# Nanobody design against an actinomycete phosphopantetheine-binding protein

The target was a phosphopantetheine-binding protein from Actinomycetes, or possibly one domain of it.

Target sequence: MTNTEAALTQAHTRVVGTLSEMIRRDVGALSADKRIVDDLGLDSTSILELLMKLEDEFGVEFDPDTFEPRHFETIGTLTEYVAGQAEEQD

Starting nanobody, numbered sequentially along the chain: EVQLVESGGGVVQPGGSLRLSCAASGFVFMLYDMYWYRQAAGIERELIASITIDGDTAYVDSVKGRFTISRDNSENTMYLQMNSLRAEDTGLYYCAKSKLPGLGDLFPSRSDLYWGQGTLVTVSS

Structure prediction before any mutation:
């Protein structure tokens, strides 16, 4: 496993854990391919709440100017965004 | 790059209807509060309708009951349905978005907004 793969795996675990607590679903139901809106039913307010909780979890501050539509498609693409931001702000 | 492109303006008789669209790109549309403003000649832009990220709406009294703001997050588009148009509704209509992700602000400061180019609505007999 490369350093990047390990970082993504750790980020995924932390994203899923945060999401599981927020929406009260088992982590096993929160695979990377799940669509945040269409599969999990999160609305805009819930996505903003999730982002704030992820900032706290990762100790980072997300710049909205870096948000792209794909970052909010699936748990996996959100994880990639969060992992990238945590690495930049390390 | 943030883009807000208004369309649907035109010339209409009093009592008529128009539907304005604001096509958005370059940002995560569903996370931002959106607004319609209008500007009559020689007057500052005025807020006429607001829609938040969770679908709450507000209108100024002069348009309440005649105009309906809506958004379609899957199409990255906001709309303004304008019915029972009057001569005083003539003006340049602007789409606007909050600069920061929306917190449900129905009555923003204009300095906190990003603006479209405008679409002209003329109501004349």
């Amino acid at each position: 496993m490369t350093n990047t793969e390990a970082a993504l795996t750790q980020a995924h675990t932390r994203v899923v854990g945060t999401l599981s607590e927020m929406i009260r679903r088992d982590v096993g139901a929160l695979s990377a391919d799940k669509r945040i809106v269409d599969d999990l039913g999160l609305d805009s307010t819930s996505i903003l709440e999730l982002l704030m909780k992820l900032e706290d979890e990762f100790g980072v501050e997300f710049d909205p100017d870096t948000f792209e539509p794909r970052h909010f498609e699936t748990i996996g693409t959100l994880t990639e965004y969060v992992a990238g931001q945590a690495e930049e702000q390390d | 790059e943030v883009q807000l492109v208004e369309s649907g303006g035109g010339v209409v008789q009093p009592g008529g209807s128009l539907r304005l669209s604001c096509a958005a790109s370059g940002f995560v549309f569903m996370l931002y509060d959106m607004y319609w403003y209008r500007q009559a000649a020689g007057i500052e832009r005025e807020l006429i309708a607001s829609i938040t990220i969770d679908g709450d709406t507000a209108y100024v009294d002069s348009v309440k009951g005649r105009f309906t703001i809506s958004r379609d997050n899957s199409e990255n588009t906001m709309y303004l349905q304008m019915n029972s148009l009057r001569a005083e509704d003539t003006g340049l209509y602007y789409c606007a978005k909050s600069k920061l992700p929306g917190l449900g602000d129905l009555f923003p400061s204009r300095s906190d907004l990003y603006w479209g180019q405008g679409t002209l609505v003329t109501v004349s007999s």

All structures and binding effects were computed, and would need confirmation by experiment.

## The CDR1 and CDR3 contacts

The first design made the CDR1 replacements V28A and M30V, and its predicted binding outlook was strongly negative relative to the starting nanobody, which remained the incumbent. Binder V28 had rested against target F67, E68, P69 and F72, while binder M30 had covered target V37, S44 and I47 and formed a backbone hydrogen bond with S44. The variant could not be placed reliably, perhaps because shortening both side chains left too little nonpolar surface to bury.

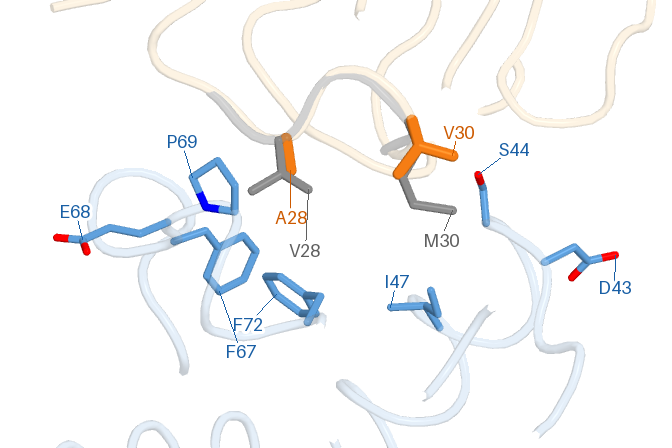
V28A and M30V are overlaid on the earlier pose near target S44, I47, F67 and F72, with old side chains gray, new ones orange and target residues blue. These views use one predicted model apiece and draw its polar contacts as dashes; the text follows the consensus of the predictions, so the two can differ.

The pairing of L31M with P101I was predicted to be highly unfavorable for binding and was dropped. Binder L31 had sat among target S44, I47, L48, F67 and F72, and P101 in CDR3 had met target P64. No dependable pose emerged afterwards. Since both replacements were nonpolar, hydrophobicity alone appeared insufficient to hold this surface.

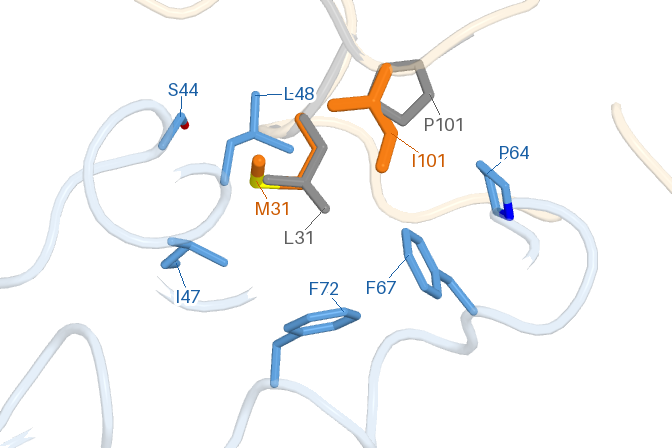
L31M and P101I are laid onto the earlier pose beside target I47, L48, P64, F67 and F72.

According to the model, F107R left the interface about as strong as before, and the incumbent stood. Neither side chain at this CDR3 position made lasting contact with the target, which may explain why an aromatic ring could be exchanged for a positive charge.

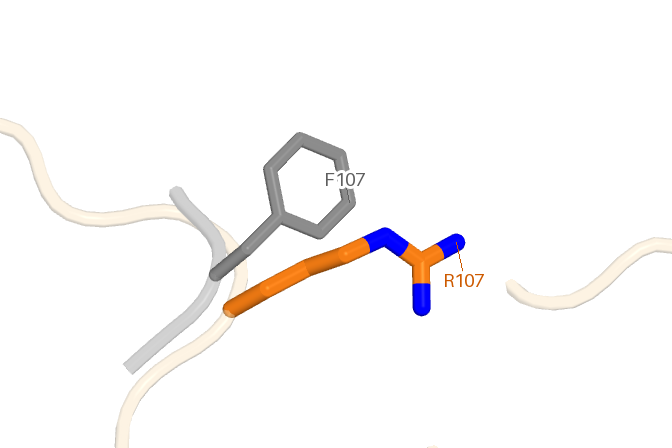
F107R is shown with no target residue near enough to draw.

With L31F and P101W in place, predicted engagement of the target was far worse than by the incumbent. The contacts of binder L31 with the hydrophobic patch around target I47 and F67, and of binder P101 with target P64, gave way to an uncertain placement. The aromatic rings may have been too bulky, although either could have been responsible.

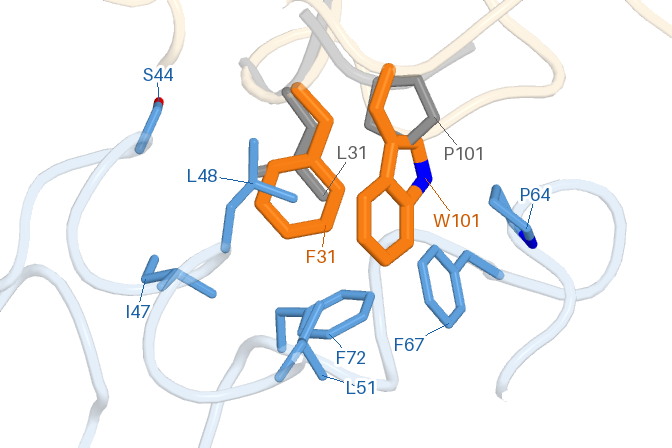
L31F and P101W appear with target I47, L48, L51, P64, F67 and F72.

P101L together with R110P probably improved binding, by the model's estimate, and this design became the incumbent. Whereas the binder's proline had reached only target P64, L101 also lay against target L48 and F67. Binder position 110 had no persistent contact before or after. Leucine plausibly helped by extending CDR3 onto the patch already used by CDR1, but the replacements were not tested separately.

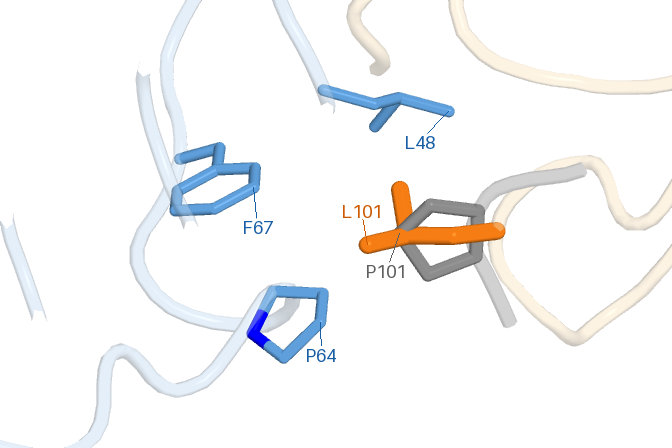
P101L is shown beside target L48, P64 and F67.

## CDR1, CDR2 and the target's helical face

When V28A and M30V were repeated on the new incumbent, the predicted outlook was again strongly negative. No reliable pose succeeded the one in which binder V28 met target F67 and F72 and binder M30 met target V37 and I47. The broader CDR3 contact apparently could not compensate for trimming CDR1.

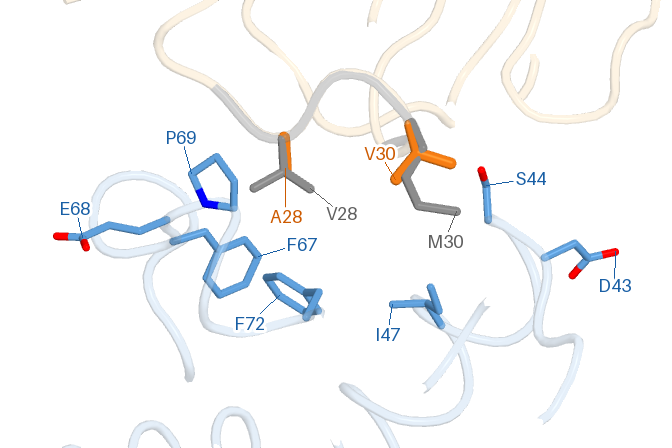
M30V and V28A are superimposed on the earlier pose near target S44, I47, F67, P69 and F72.

The combination of Y32N, I53V and L101I was computed to be very unfavorable and was discarded. Binder Y32 had grazed target P64, I53 in CDR2 had leaned on target S44 and L48, and binder L101 had spanned target L48, P64 and F67. The new complex could not be modelled with confidence. A shorter side chain at 53 or branching nearer the backbone at 101 might have loosened the fit, though loss of the tyrosine could equally have mattered.

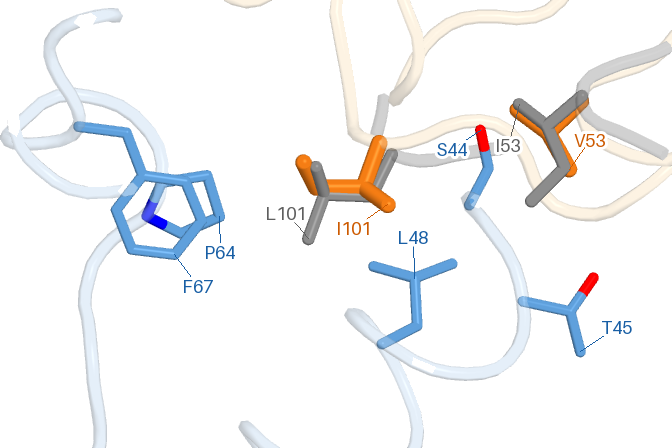
L101I and I53V are laid onto the earlier pose with target S44, T45, L48, P64 and F67.

The model indicated that V28F, I53H and D54S weakened the interface, so none was retained. Binder F28 kept target F72 and gained I47, but gave up F67, E68 and P69. Binder H53 stayed against target S44 and L48 and added hydrogen bonding to S44, including through the backbone. Binder S54 brushed target S44 and T45, where aspartate had brushed T45. Elsewhere, binder M30 lost its backbone hydrogen bond to target S44, and binder L31 lost target F72. The new polar contacts seemingly did not repay this disturbance of CDR1.

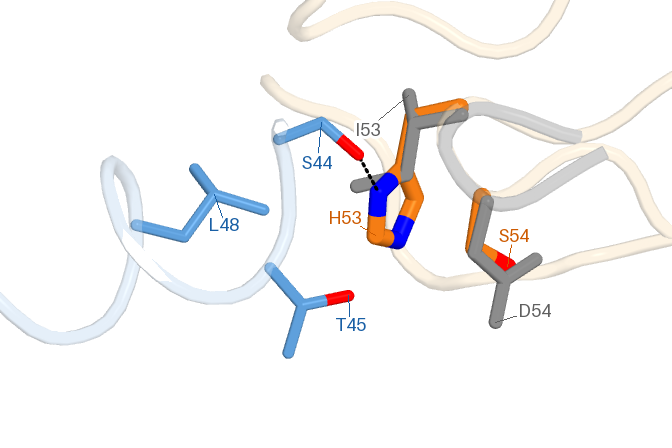
I53H and D54S appear beside target S44, T45 and L48.

A design carrying F27M, M30G and L31V was expected to engage the target far less well than the incumbent. Binder F27 had only skimmed target P69, whereas binder M30 and L31 had both pressed on target S44 and I47. The variant found no convincing pose. Removing one central side chain and shortening its neighbor probably cost packing, and glycine may also have made the loop more flexible.

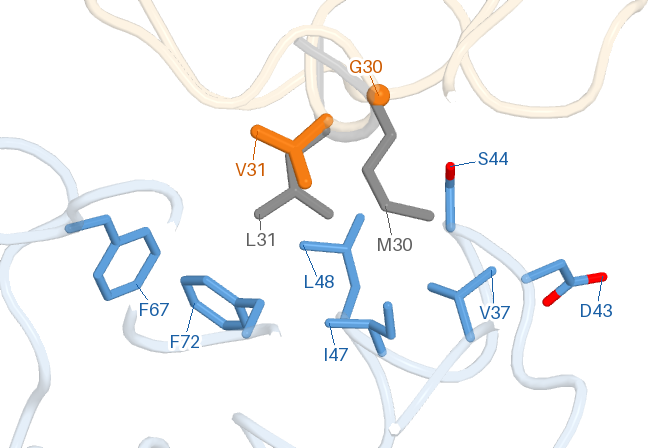
L31V and M30G are overlaid on the earlier pose near target V37, S44, I47, L48, F67 and F72.

## The rim and core of the interface

L103Q probably improved binding, according to the prediction, and joined P101L and R110P in the incumbent. Neither leucine nor glutamine at this CDR3 position touched the target consistently, so the contacts did not explain the gain. A polar amide may simply have suited a position facing solvent.

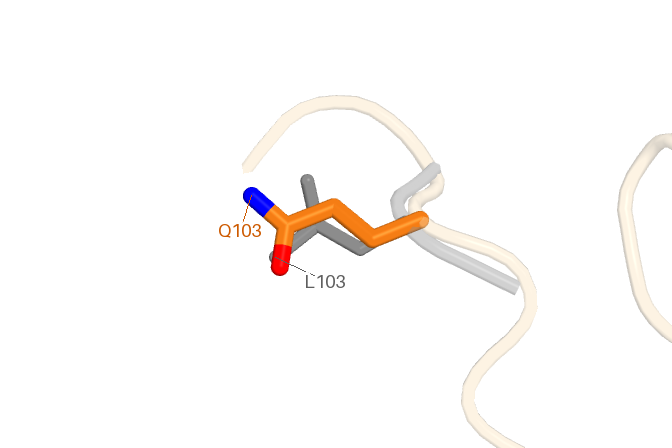
L103Q is shown with no target residue within drawing distance.

For D54E, G55D and D105N, the computed binding outlook was neutral, and the incumbent was kept. Binder E54 made only glancing contact with target T45, as aspartate had, and binder positions 55 and 105 remained without a steady partner. Rearranging charge at the rim thus appeared to have little net effect.

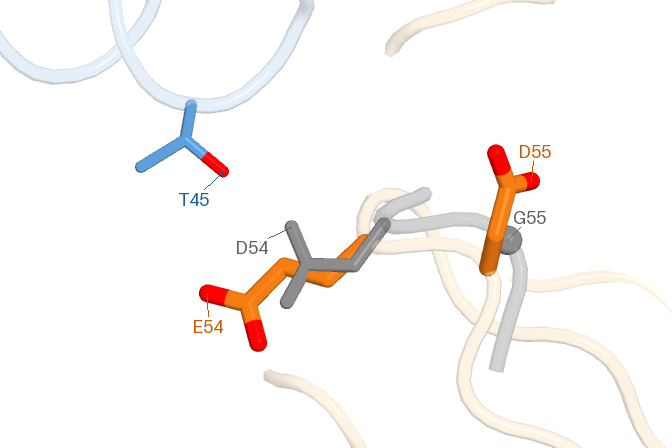
D54E and G55D are shown with target T45.

M30H alone was predicted to be highly unfavorable for binding and was not adopted. Methionine had lain across target V37, S44 and I47, with a backbone hydrogen bond to S44, but the histidine variant had no well-defined pose. This design isolated binder position 30 as sensitive. A rigid, polar ring was presumably a poor substitute for a flexible chain able to mould itself to valine and isoleucine.

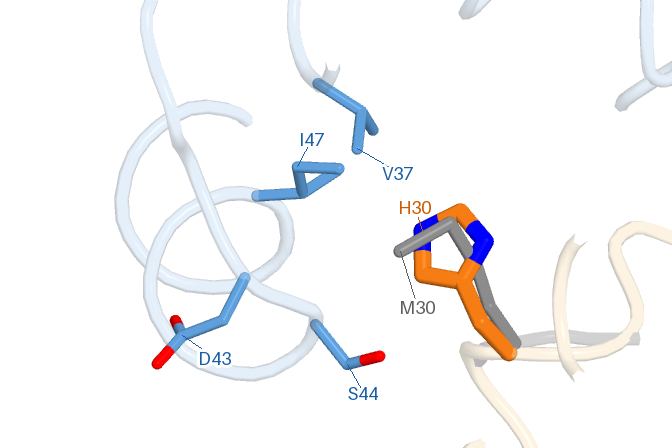
M30H is laid onto the earlier pose beside target V37, D43, S44 and I47.

In the model, F27S with L101G greatly weakened the interface, and the incumbent stood. Binder F27 had lightly touched target P69, and binder L101 had bridged target L48, P64 and F67. The variant's placement was unresolved. Glycine had no side chain to form that bridge, although the phenylalanine might also have been supporting the shape of CDR1.

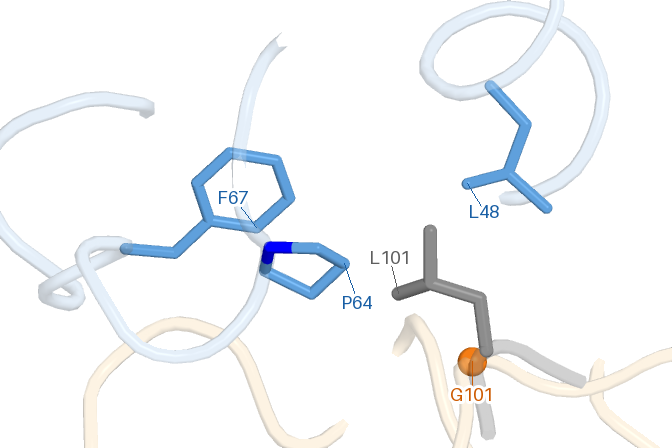
L101G is superimposed on the earlier pose with target L48, P64 and F67.

With D105N and F107Y in place, the target was predicted to be engaged about as well as by the incumbent, which was retained. Neither CDR3 position held a stable contact before or after, in keeping with their earlier tolerance of change.

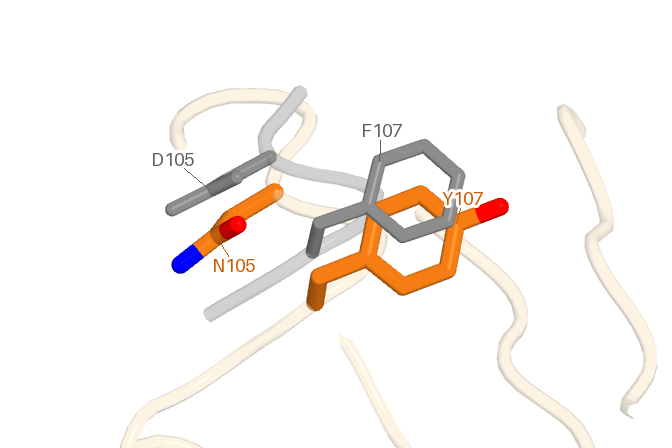
D105N and F107Y appear with no target residue close enough to include.

D54E, L100V and F107Y together probably improved binding, as modelled, and all were carried forward. Binder E54 now packed against target T45, which the shorter aspartate had scarcely reached, while binder positions 100 and 107 made no sustained contact in either form. The extra methylene of glutamate offered a plausible explanation. However, D54E had brought neither this packing nor a gain alongside G55D and D105N, so any benefit seemed to depend on the accompanying replacements.

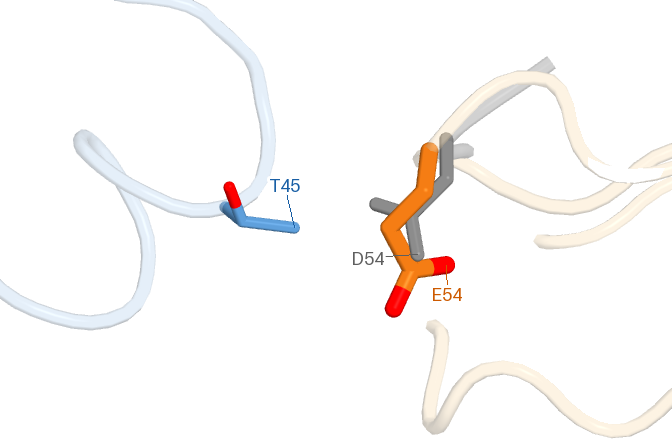
D54E is shown next to target T45.

## The loops around target S44, L48 and P64

The predicted outlook for M30Y, L31I and I53N was strongly negative, leaving the incumbent unchanged. The original binder residues had converged on target S44, with M30 and L31 sharing target I47, and L31 and I53 sharing target L48. Binder I53 had by then also reached target T45. No trustworthy pose was obtained for the variant. Added bulk, altered branching or a polar amide could each have spoiled this largely nonpolar fit.

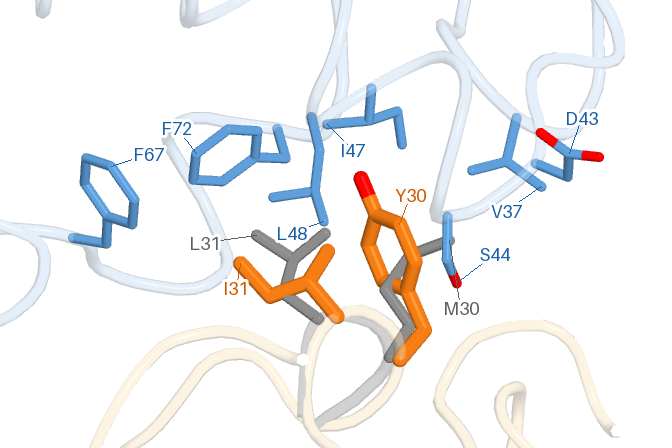
M30Y and L31I are overlaid on the earlier pose near target V37, S44, I47, L48, F67 and F72.

V28K, Y32D and L101Y were jointly computed to be very unfavorable and were set aside. Binder V28 and L101 had both rested on target F67, with binder Y32 at the fringe of target P64, but the variant could not be positioned with any certainty. Charges near a hydrophobic patch may have been costly to strip of water, and tyrosine may have crowded the space that leucine filled.

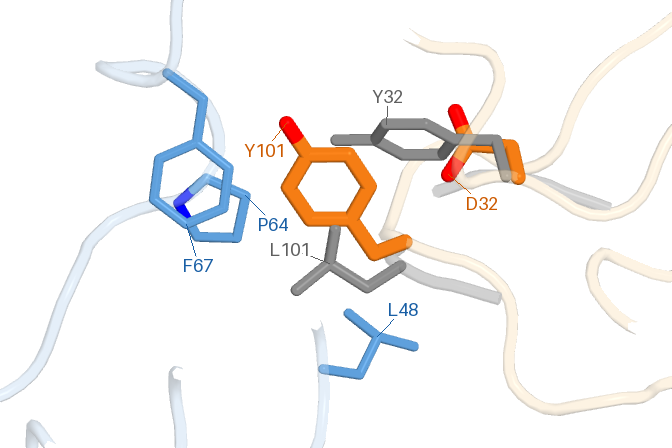
L101Y and Y32D are laid onto the earlier pose beside target L48, P64 and F67.

With Y32D and G102S, modelled engagement was far poorer than by the incumbent, and neither was kept. The nanobody adopted a different pose. Binder D32 formed a hydrogen bond with target S44 in place of the tyrosine's faint contact with target P64, and binder S102 lost the glycine's slight contact with target L48. One or both original residues may have helped to shape the loops despite contributing little direct contact.

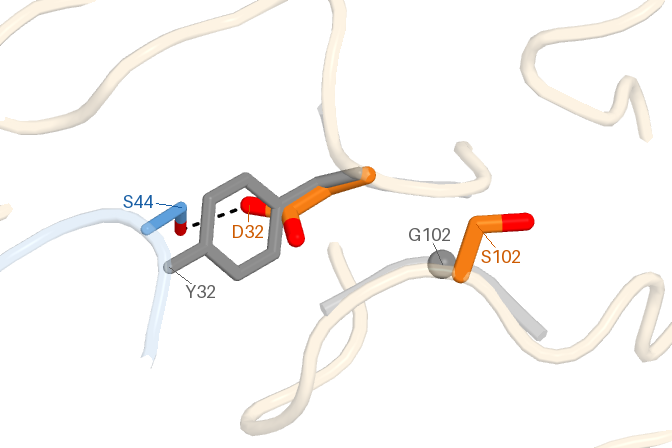
Y32D and G102S are shown with target S44, with the old binder laid onto the new pose.

## The interface as a whole

The best design carried D54E, L100V, P101L, L103Q, F107Y and R110P. It was predicted to bind far better than the starting nanobody, with moderate confidence in the modelled interface.

Final sequence: EVQLVESGGGVVQPGGSLRLSCAASGFVFMLYDMYWYRQAAGIERELIASITIEGDTAYVDSVKGRFTISRDNSENTMYLQMNSLRAEDTGLYYCAKSKVLGQGDLYPSPSDLYWGQGTLVTVSS

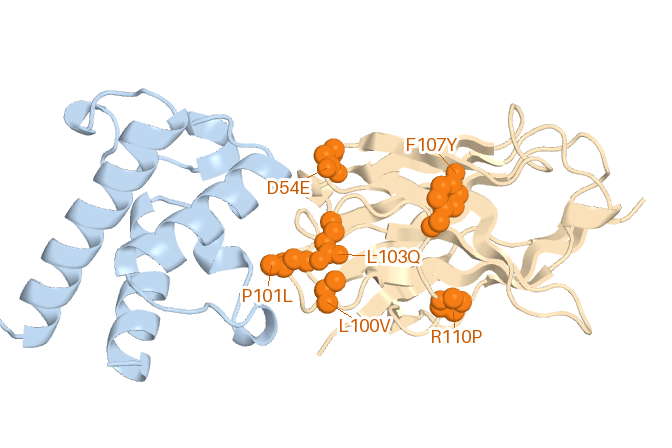
The whole final complex is shown with the target pale blue, the binder pale orange and the side chains that differ from the start as orange spheres.

The predictions favored medium-sized nonpolar side chains over the target surface formed by I47, L48, F67 and F72. On the binder, this meant valine at 28, flexible methionine at 30 with its backbone hydrogen bond to target S44, leucine at 31, isoleucine at 53, and leucine at 101 linking target L48, P64 and F67. At the rim, the best design placed glutamate at 54 against target T45. Away from the contacts, glutamine was preferred to leucine at binder position 103, while 105 and 107 tolerated change.

The predictions disfavored histidine at binder position 30, as well as combinations that shortened the core side chains, introduced aromatic rings or polar groups among them, or replaced binder F27 or Y32. Most of these changes were made in groups, so their individual costs remained uncertain. Preserving the nonpolar fit appeared to matter more than adding hydrogen bonds to target S44.